# Exploring a nanobody interface with a DUF3090 family protein

The target is a DUF3090 family protein from Actinomycetota.

Target sequence: MSDGAEFGEADRLAVGAFGEPGQRVFLLQIGQGERVLTVKVEKGQVTELVASLERVMADRPLDSSPDRTAARLADHAEPEWVVGSIRLGYDSRTERVALVLEEFRGEVAQDDDEPATALILISPQQVAALVAEVSDLVAAGRPSCDLCGYPLDPSGHVCPKTNGHRPPKL

Starting nanobody, numbered sequentially: QVQLVESGGGLVQPGGRLRLSCAASGFTVVFDINQWYRQSPGTERELVAAIRLVGSETDYGDSVKGRFTISRDNAKTTVYLEMNSLKPEDTATYYCSARDFEGQYWGRGTQVTVSS

Modelled complex:
Amino acid sequence: MSDGAEFGEADRLAVGAFGEPGQRVFLLQIGQGERVLTVKVEKGQVTELVASLERVMADRPLDSSPDRTAARLADHAEPEWVVGSIRLGYDSRTERVALVLEEFRGEVAQDDDEPATALILISPQQVAALVAEVSDLVAAGRPSCDLCGYPLDPSGHVCPKTNGHRPPKL
Amino acid sequence: QVQLVESGGGLVQPGGRLRLSCAASGFTVVFDINQWYRQSPGTERELVAAIRLVGSETDYGDSVKGRFTISRDNAKTTVYLEMNSLKPEDTATYYCSARDFEGQYWGRGTQVTVSS
């Protein structure tokens, strides 16, 4: 996986948090055209990502009222891999932030087992939308359904994945 | 703080080969351009090779084109310079350089000496 890890200019950049408070699973989704990648991230990683994005964009005005719907991952998708690191670059030719994701490698990984990597270019508008959505997810602490990914209400949740039957509380 | 550390320099005979490495530390960003420069005493630094983050596009100085190859690891933390068919004219201190959104950074350099 070499140049295939480069997605070009994103038309999909979304984040979601799913599951019970204190046990939420965060997913990040990137894509361009038919190429879509969903990965698992930790809360701390997305918090650090927002801080880094704000640093990269410090001299560039961000939209104060971004359309956060585009950055919201509404449906739980199965992640292809777990992120070990998130790094940011800046591509001066397109004036876009380069988002570089690298797969987490366990301690027993072989040297010839190359971690998966992904590079995607995101626009200032996508940065603003993502920052706003992550801030809401972290501040709200909303639990989400592990099966369907929709937010859980305190009173319960009718999960579309369970044929309409109410699942037990987690 | 970002720090760049070169390694792999040394003494080699004409026609020989060396591989230089540049490892970056102290950072959570990736560089949008990585470069190798060289300088001989009494001359100005000259660009040897460059590699961009996006597309892995490369560029080379005319005097090394076809003999040197710049590359980097998949994690984008180490940049290499493969030097083949070395000539006495390649004798210089080789510096790696990197640029991110905050500025440009330089290593301390590593000496390459091509001599009989």

All structures and outcomes here are computed predictions, and none has been confirmed by experiment.

## Loop contacts around target residues 90 to 93

Problem: Binder Arg52 rests against the like-charged target Arg93, and binder Gly55 hydrogen-bonds through its backbone to target Glu6. Would Arg52Tyr with Gly55Arg be predicted to mature affinity?

Solution: No, predicted affinity erodes, so the starting design remains the parent sequence, the best so far. Both contacts survive and a repulsion disappears, which leaves the loss unexplained.

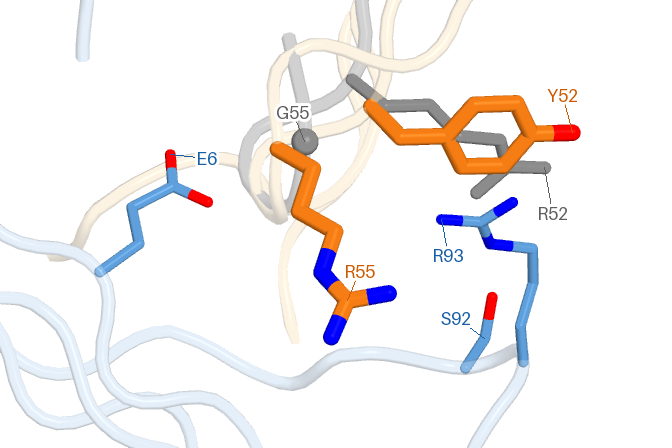
Arg52Tyr and Gly55Arg near target Glu6 and Arg93, with old side chains gray, new ones orange and target residues blue. In every panel, a dashed line is a polar contact in that particular model; the text counts only contacts that most of the models share.

Problem: Binder Val29 grazes target Arg87 and Leu88, while binder Phe101 lies against target Val56 and Tyr90. What happens to modelled binding with Val29Ile and Phe101Tyr?

Solution: It stays about the same, and neither change is kept. Ile29 grazes only target Leu88, and Tyr101 packs only against target Tyr90. A new hydrogen bond from binder Asn74 to the backbone of target Gly4 may offset the lost contact.

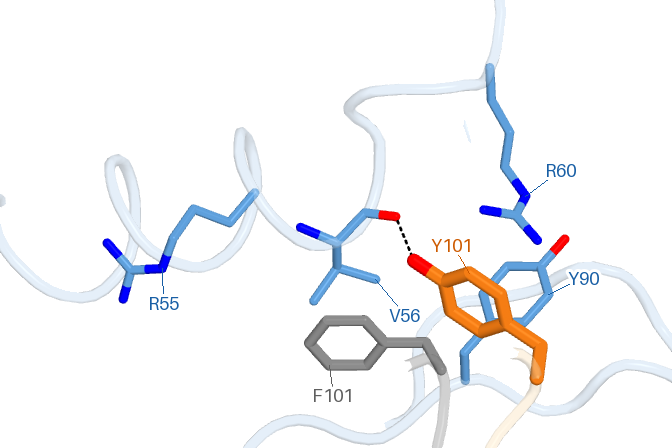
Phe101Tyr near target Val56 and Tyr90, with the old binder overlaid on the new pose.

Problem: Binder Asp32 scarcely reaches target Tyr90 and Ser92, and binder Phe101 contacts target Val56 and Tyr90. Is Asp32Glu with Phe101Tyr predicted to be affinity-enhancing, affinity-reducing or neutral?

Solution: Strongly affinity-enhancing in the prediction, and this mutant becomes the parent sequence. Tyr101 retains both ring contacts. Glu32 packs against target Asp91 and Ser92 and hydrogen-bonds to that serine's backbone and side chain. Its extra methylene probably supplies the reach for bonds that outweigh the nearby like charge, although the tyrosine may also contribute.

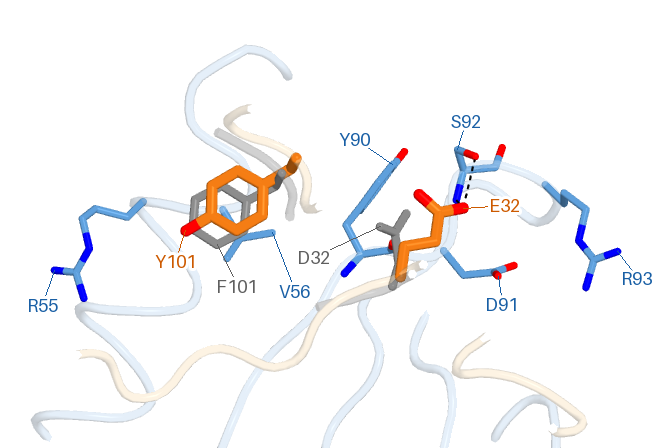
Asp32Glu and Phe101Tyr with target Val56, Tyr90, Asp91 and Ser92.

Problem: Binder Val54 sits against target Asp91 and Leu121, while binder Ser56 has no steady partner. Is the Val54Ala, Ser56Ile mutant expected to bind less well than the parent sequence?

Solution: Yes, far less well. Ala54 no longer reaches target Leu121, and binder Gly55 loses its bond to target Glu6. New contacts elsewhere, including salt bridges, do not compensate, which suggests that valine's hydrophobic packing matters.

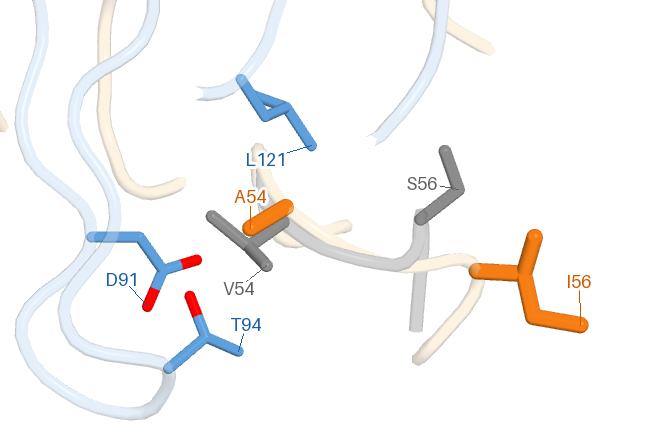
Val54Ala and Ser56Ile with target Asp91 and Leu121, the old binder overlaid on the new pose.

Problem: Binder Glu32 bonds to target Ser92, while binder Arg52, Val54 and Tyr101 touch target Arg93, Leu121 and Tyr90, respectively. If we make Glu32His, Arg52Asp, Val54Asp and Tyr101Ile, do we lose predicted affinity?

Solution: Yes, it falls sharply. The mutant cannot be placed reliably on the target, so its contacts are unknown. One plausible cost is that Asp54 brings negative charge to a hydrophobic contact beside target Asp91.

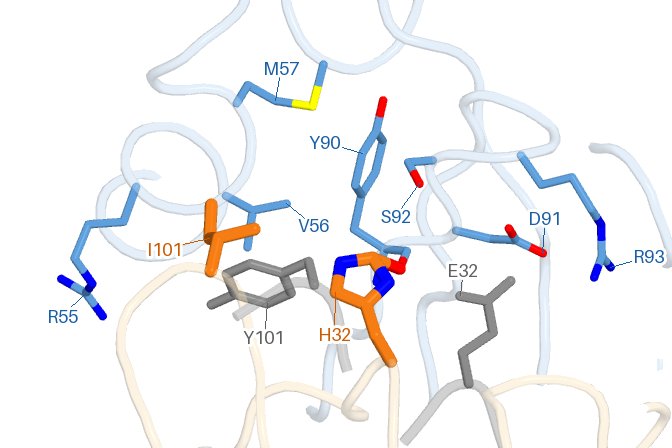
Glu32His and Tyr101Ile with target Val56, Tyr90, Asp91 and Ser92.

## CDR1 and the target strand at Leu88

Problem: Binder Thr28 shares a backbone hydrogen bond with target Leu88, which binder Val29 grazes. Binder Gly55 bonds to target Glu6, and binder Tyr101 contacts target Val56 and Tyr90. Would Thr28Leu, Val29Leu, Gly55Phe and Tyr101Leu mature predicted affinity?

Solution: No, it erodes severely. Leu101 keeps both partners, but Leu28 and Phe55 lose their backbone bonds, a likely cause of the drop. Changing side chains can thus disturb bonds made by the main chain.

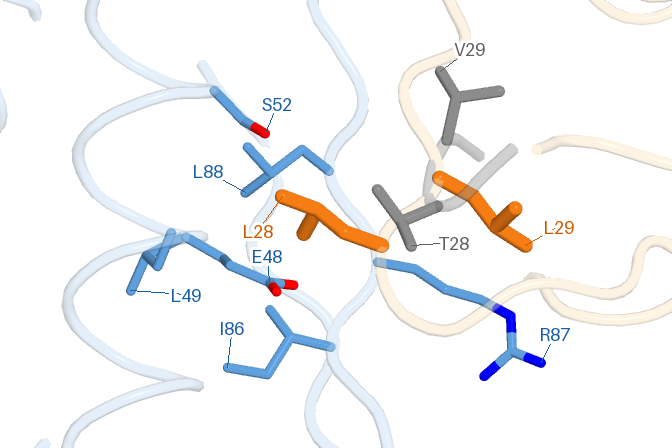
Thr28Leu and Val29Leu beside target Ile86, Arg87 and Leu88.

Problem: Binder Val29 lightly touches target Arg87 and Leu88, and binder Arg52 leans on target Arg93. Suppose we introduce Val29Pro and Arg52Phe: what happens to computed binding?

Solution: It decreases. Phe52 still meets target Arg93, and Pro29 gains a backbone bond to target Arg87. However, binder Thr28 loses its bond to target Leu88, and binder Glu32 loses its packing. The rigid proline may be reshaping CDR1.

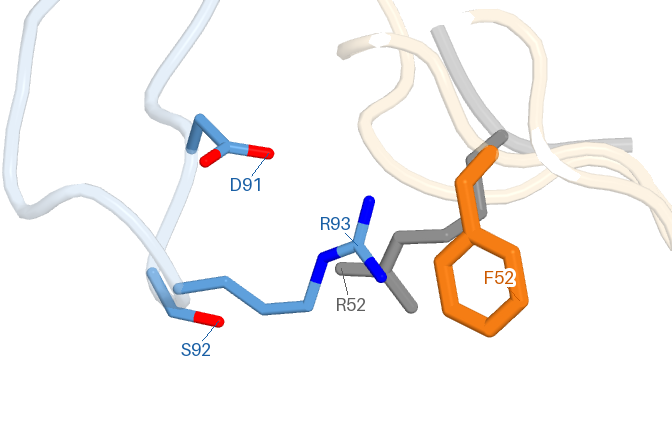
Arg52Phe beside target Asp91, Ser92 and Arg93.

Problem: Binder Val30 nestles against target Arg87, Leu88 and Val100, while binder Leu53, Val54 and Tyr101 touch target Leu119, Leu121 and Tyr90, respectively. How would you classify the predicted effect of Val30Ile, Leu53Ile, Val54Pro and Tyr101Leu?

Solution: Strongly affinity-reducing, with no dependable model of the complex. All the replacements are hydrophobic, so these sites probably need particular shapes as well as nonpolar surface.

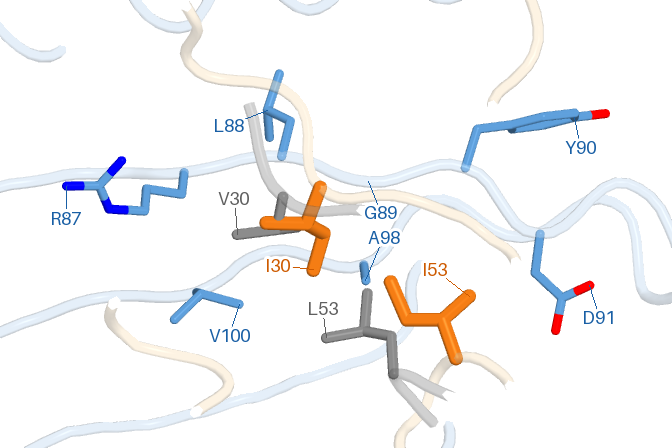
Val30Ile and Leu53Ile with target Arg87, Leu88, Ala98 and Val100.

Problem: Binder Thr28 pairs its backbone with target Leu88, and binder Arg52 contacts target Arg93. Is the Thr28Asn, Arg52Tyr mutant predicted to bind less well than the parent sequence?

Solution: Yes, less well. Both contacts persist, so they offer no explanation. Every mutant with an aromatic ring at binder position 52 has fallen behind, hinting that arginine suits the site, though it is never changed alone.

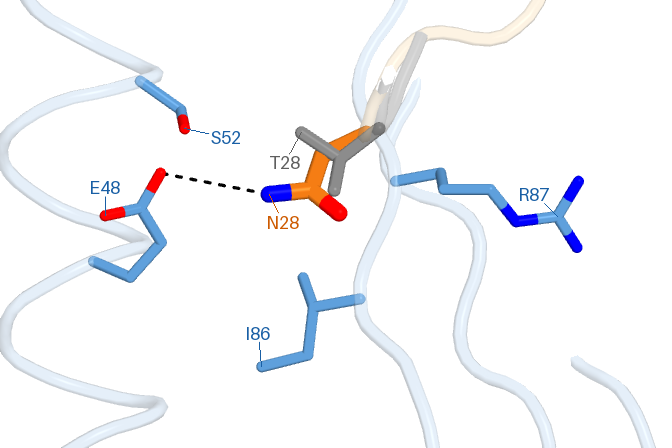
Thr28Asn near target Glu48, Ser52, Ile86 and Arg87.

Problem: Binder Val30, Glu32, Val54 and Tyr101 have partners that include target Val100, Ser92, Leu121 and Tyr90, respectively. If we make Val30Leu, Glu32Asp, Val54Ala and Tyr101Val, do we lose modelled affinity?

Solution: Yes, a great deal, and no trustworthy pose emerges. Shortening three contacting side chains while enlarging another probably spoils the fit across all three loops.

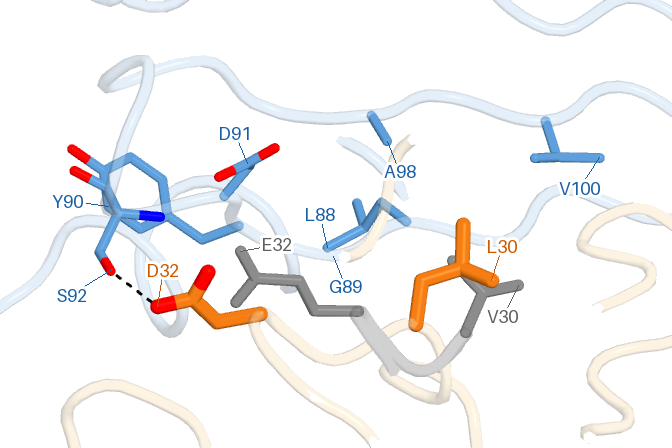
Val30Leu and Glu32Asp with target Leu88, Asp91, Ser92 and Val100.

Problem: Binder Thr28 and Val30 bond to the backbone of target Leu88, while binder Arg52 and Gly55 meet target Arg93 and Glu6, respectively. Would Thr28Trp, Val30Tyr, Arg52Asp and Gly55Tyr count as affinity-maturing in the prediction?

Solution: No, predicted affinity drops steeply, and the binder's placement is uncertain. Three large rings may crowd sites that held small residues, overwhelming any attraction between Asp52 and target Arg93.

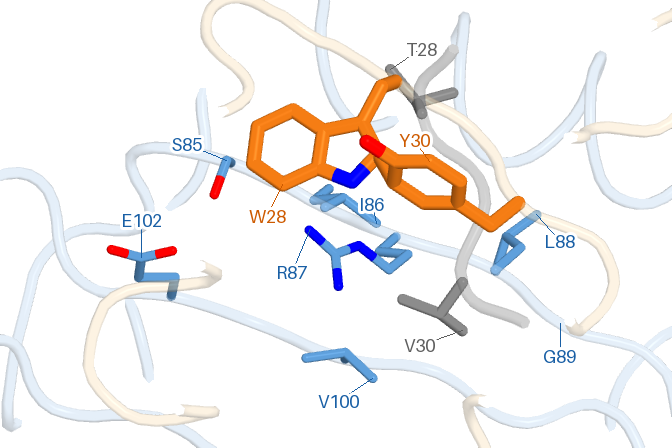
Val30Tyr and Thr28Trp with target Ile86, Arg87, Leu88 and Val100.

Problem: Binder Phe27 and Glu102 make no lasting target contact. Binder Thr28 bonds to target Leu88, and binder Val29 brushes target Arg87 and Leu88. What happens to predicted binding with Phe27Met, Thr28Asn, Val29Ile and Glu102Leu?

Solution: It increases, and all four changes enter the parent sequence. Asn28 keeps the backbone bond, Ile29 still touches lightly, and Met27 and Leu102 find no steady partner. The contacts do not explain the gain; an effect on loop conformation is possible, but no single change can be credited.

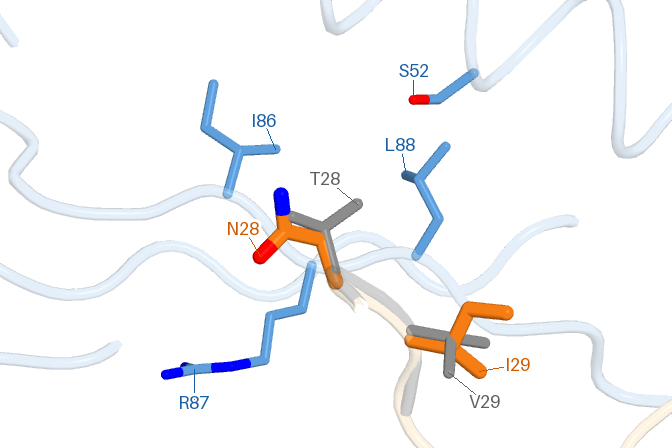
Thr28Asn and Val29Ile beside target Ile86, Arg87 and Leu88.

Problem: Binder Asn28 and Ile29 lie along target Leu88, binder Glu32 bonds to target Ser92, and binder Val54 meets target Asp91 and Leu121. Do Asn28Ile, Ile29Met, Glu32Asp and Val54Ala enhance, reduce or preserve predicted affinity?

Solution: They greatly reduce it, leaving no reliable pose. Every mutant containing Val54Ala has fared much worse, consistent with a need for valine's bulk, although the shorter Asp32 may add to the damage.

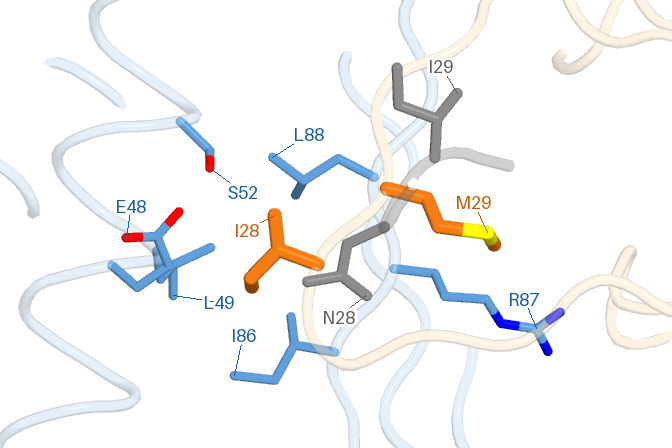
Asn28Ile and Ile29Met near target Ile86, Arg87 and Leu88.

## Side chains across the target's strands and adjoining loop

Problem: Binder Val30 packs against target Arg87, Leu88 and Val100, and binder Tyr101 against target Val56 and Tyr90. Is the Val30Ser, Tyr101Phe mutant expected to bind less well than the parent sequence?

Solution: Yes, expected binding weakens. Phe101 retains both partners. Ser30 keeps the backbone bond to target Leu88 and adds a hydrogen bond to target Arg87, but gives up valine's packing. That polar bond seems a poor trade for nonpolar contact.

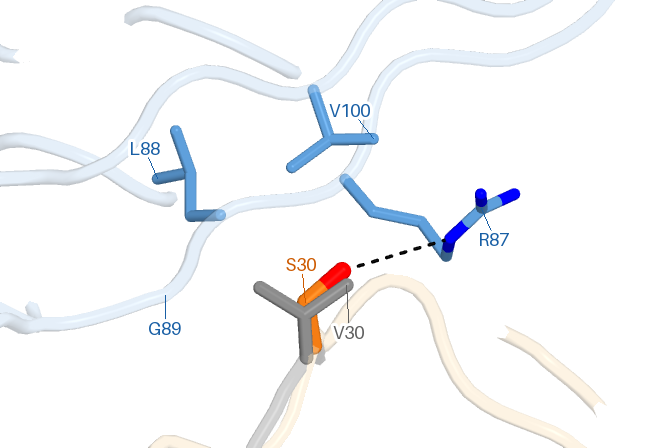
Val30Ser with target Arg87, Leu88, Gly89 and Val100.

Problem: Binder Asn28 bonds to the backbone of target Leu88, and binder Leu53 rests on target Leu119. If we make Asn28Pro and Leu53Thr, do we lose computed affinity?

Solution: Yes, it falls. Pro28, which has no amide hydrogen to donate, packs against target Arg87 but lacks the backbone bond. The smaller, polar Thr53 only skims target Glu6 and Leu119. Either loss could account for the result.

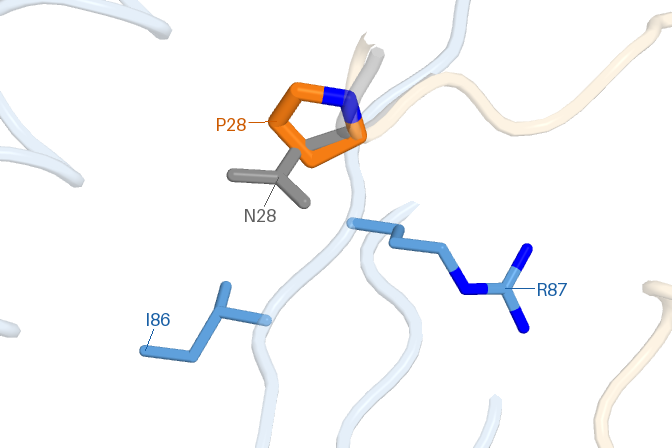
Asn28Pro beside target Ile86 and Arg87.

Problem: Binder Glu32 packs against target Asp91 and Ser92, bonding to the latter, and binder Glu57 forms a salt bridge with target Arg93. Would Glu32Asp with Glu57Asp mature predicted affinity?

Solution: No, it erodes. The salt bridge and hydrogen bonds remain, but Asp32 loses its packing while staying near the negative target Asp91. Since the charges are unchanged, side-chain length is the likely issue.

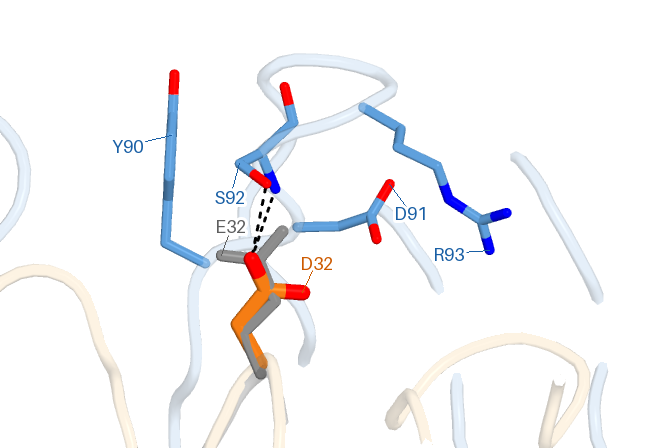
Glu32Asp with target Tyr90, Asp91, Ser92 and Arg93.

Problem: Binder Leu53 contacts target Leu119, and binder Tyr101 contacts target Val56 and Tyr90. What happens to modelled binding with Leu53Val and Tyr101Phe?

Solution: It decreases, despite a new salt bridge between binder Lys76 and target Glu6. Phe101 keeps its packing, but Val53, like threonine, hardly reaches target Leu119. Leucine's length probably matters, though losing the tyrosine hydroxyl may also count.

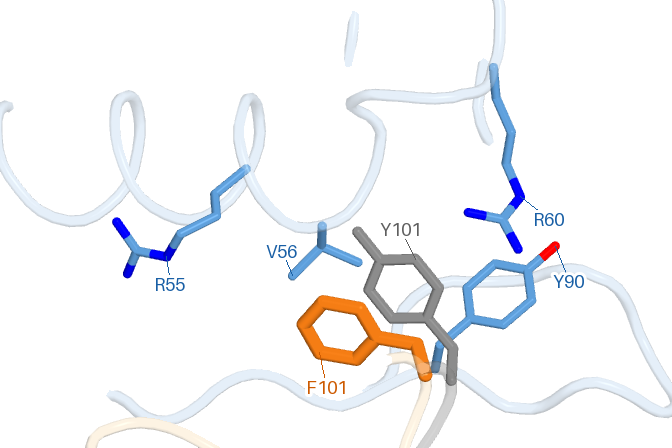
Tyr101Phe with target Arg55, Val56, Arg60 and Tyr90.

## What this target wants from a binder

The best design carries Phe27Met, Thr28Asn, Val29Ile, Asp32Glu, Phe101Tyr and Glu102Leu. It has a confidently modelled interface and is predicted to bind far better than the start.

Final sequence: QVQLVESGGGLVQPGGRLRLSCAASGMNIVFEINQWYRQSPGTERELVAAIRLVGSETDYGDSVKGRFTISRDNAKTTVYLEMNSLKPEDTATYYCSARDYLGQYWGRGTQVTVSS

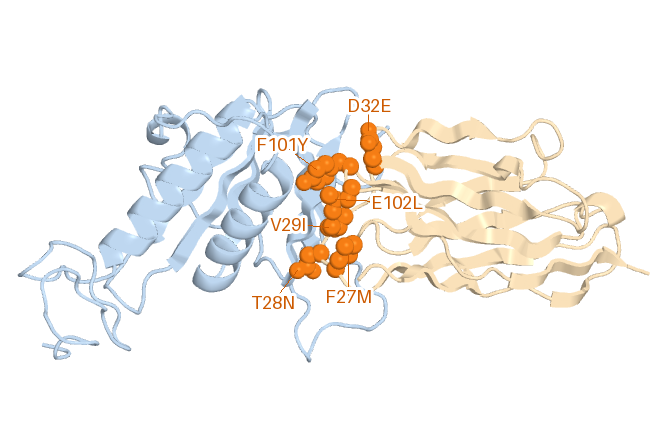
The final complex, with the target pale blue, the binder pale orange and side chains that differ from the start as orange spheres.

Because changes always come in groups, each position's preference is an inference. In CDR1, the predictions favor backbone bonds from binder positions 28 and 30 to target Leu88, a compact valine at 30, and a glutamate at 32 long enough to both pack against and bond to target Ser92.

In CDR2, they favor hydrophobic Leu53 and Val54 against target Leu119 and Leu121, Arg52 and Glu57 around target Arg93, and glycine at 55. In CDR3, they favor an aromatic ring at 101, tyrosine in the best design, against target Val56 and Tyr90. Binder framework residues Ala75 and Thr77 add contacts with target Arg87.

The predictions disfavor shortening binder residues 32, 53 or 54, replacing Val30 or Arg52, and placing proline at 28 or 29, bulk at 55, or an aliphatic side chain at 101.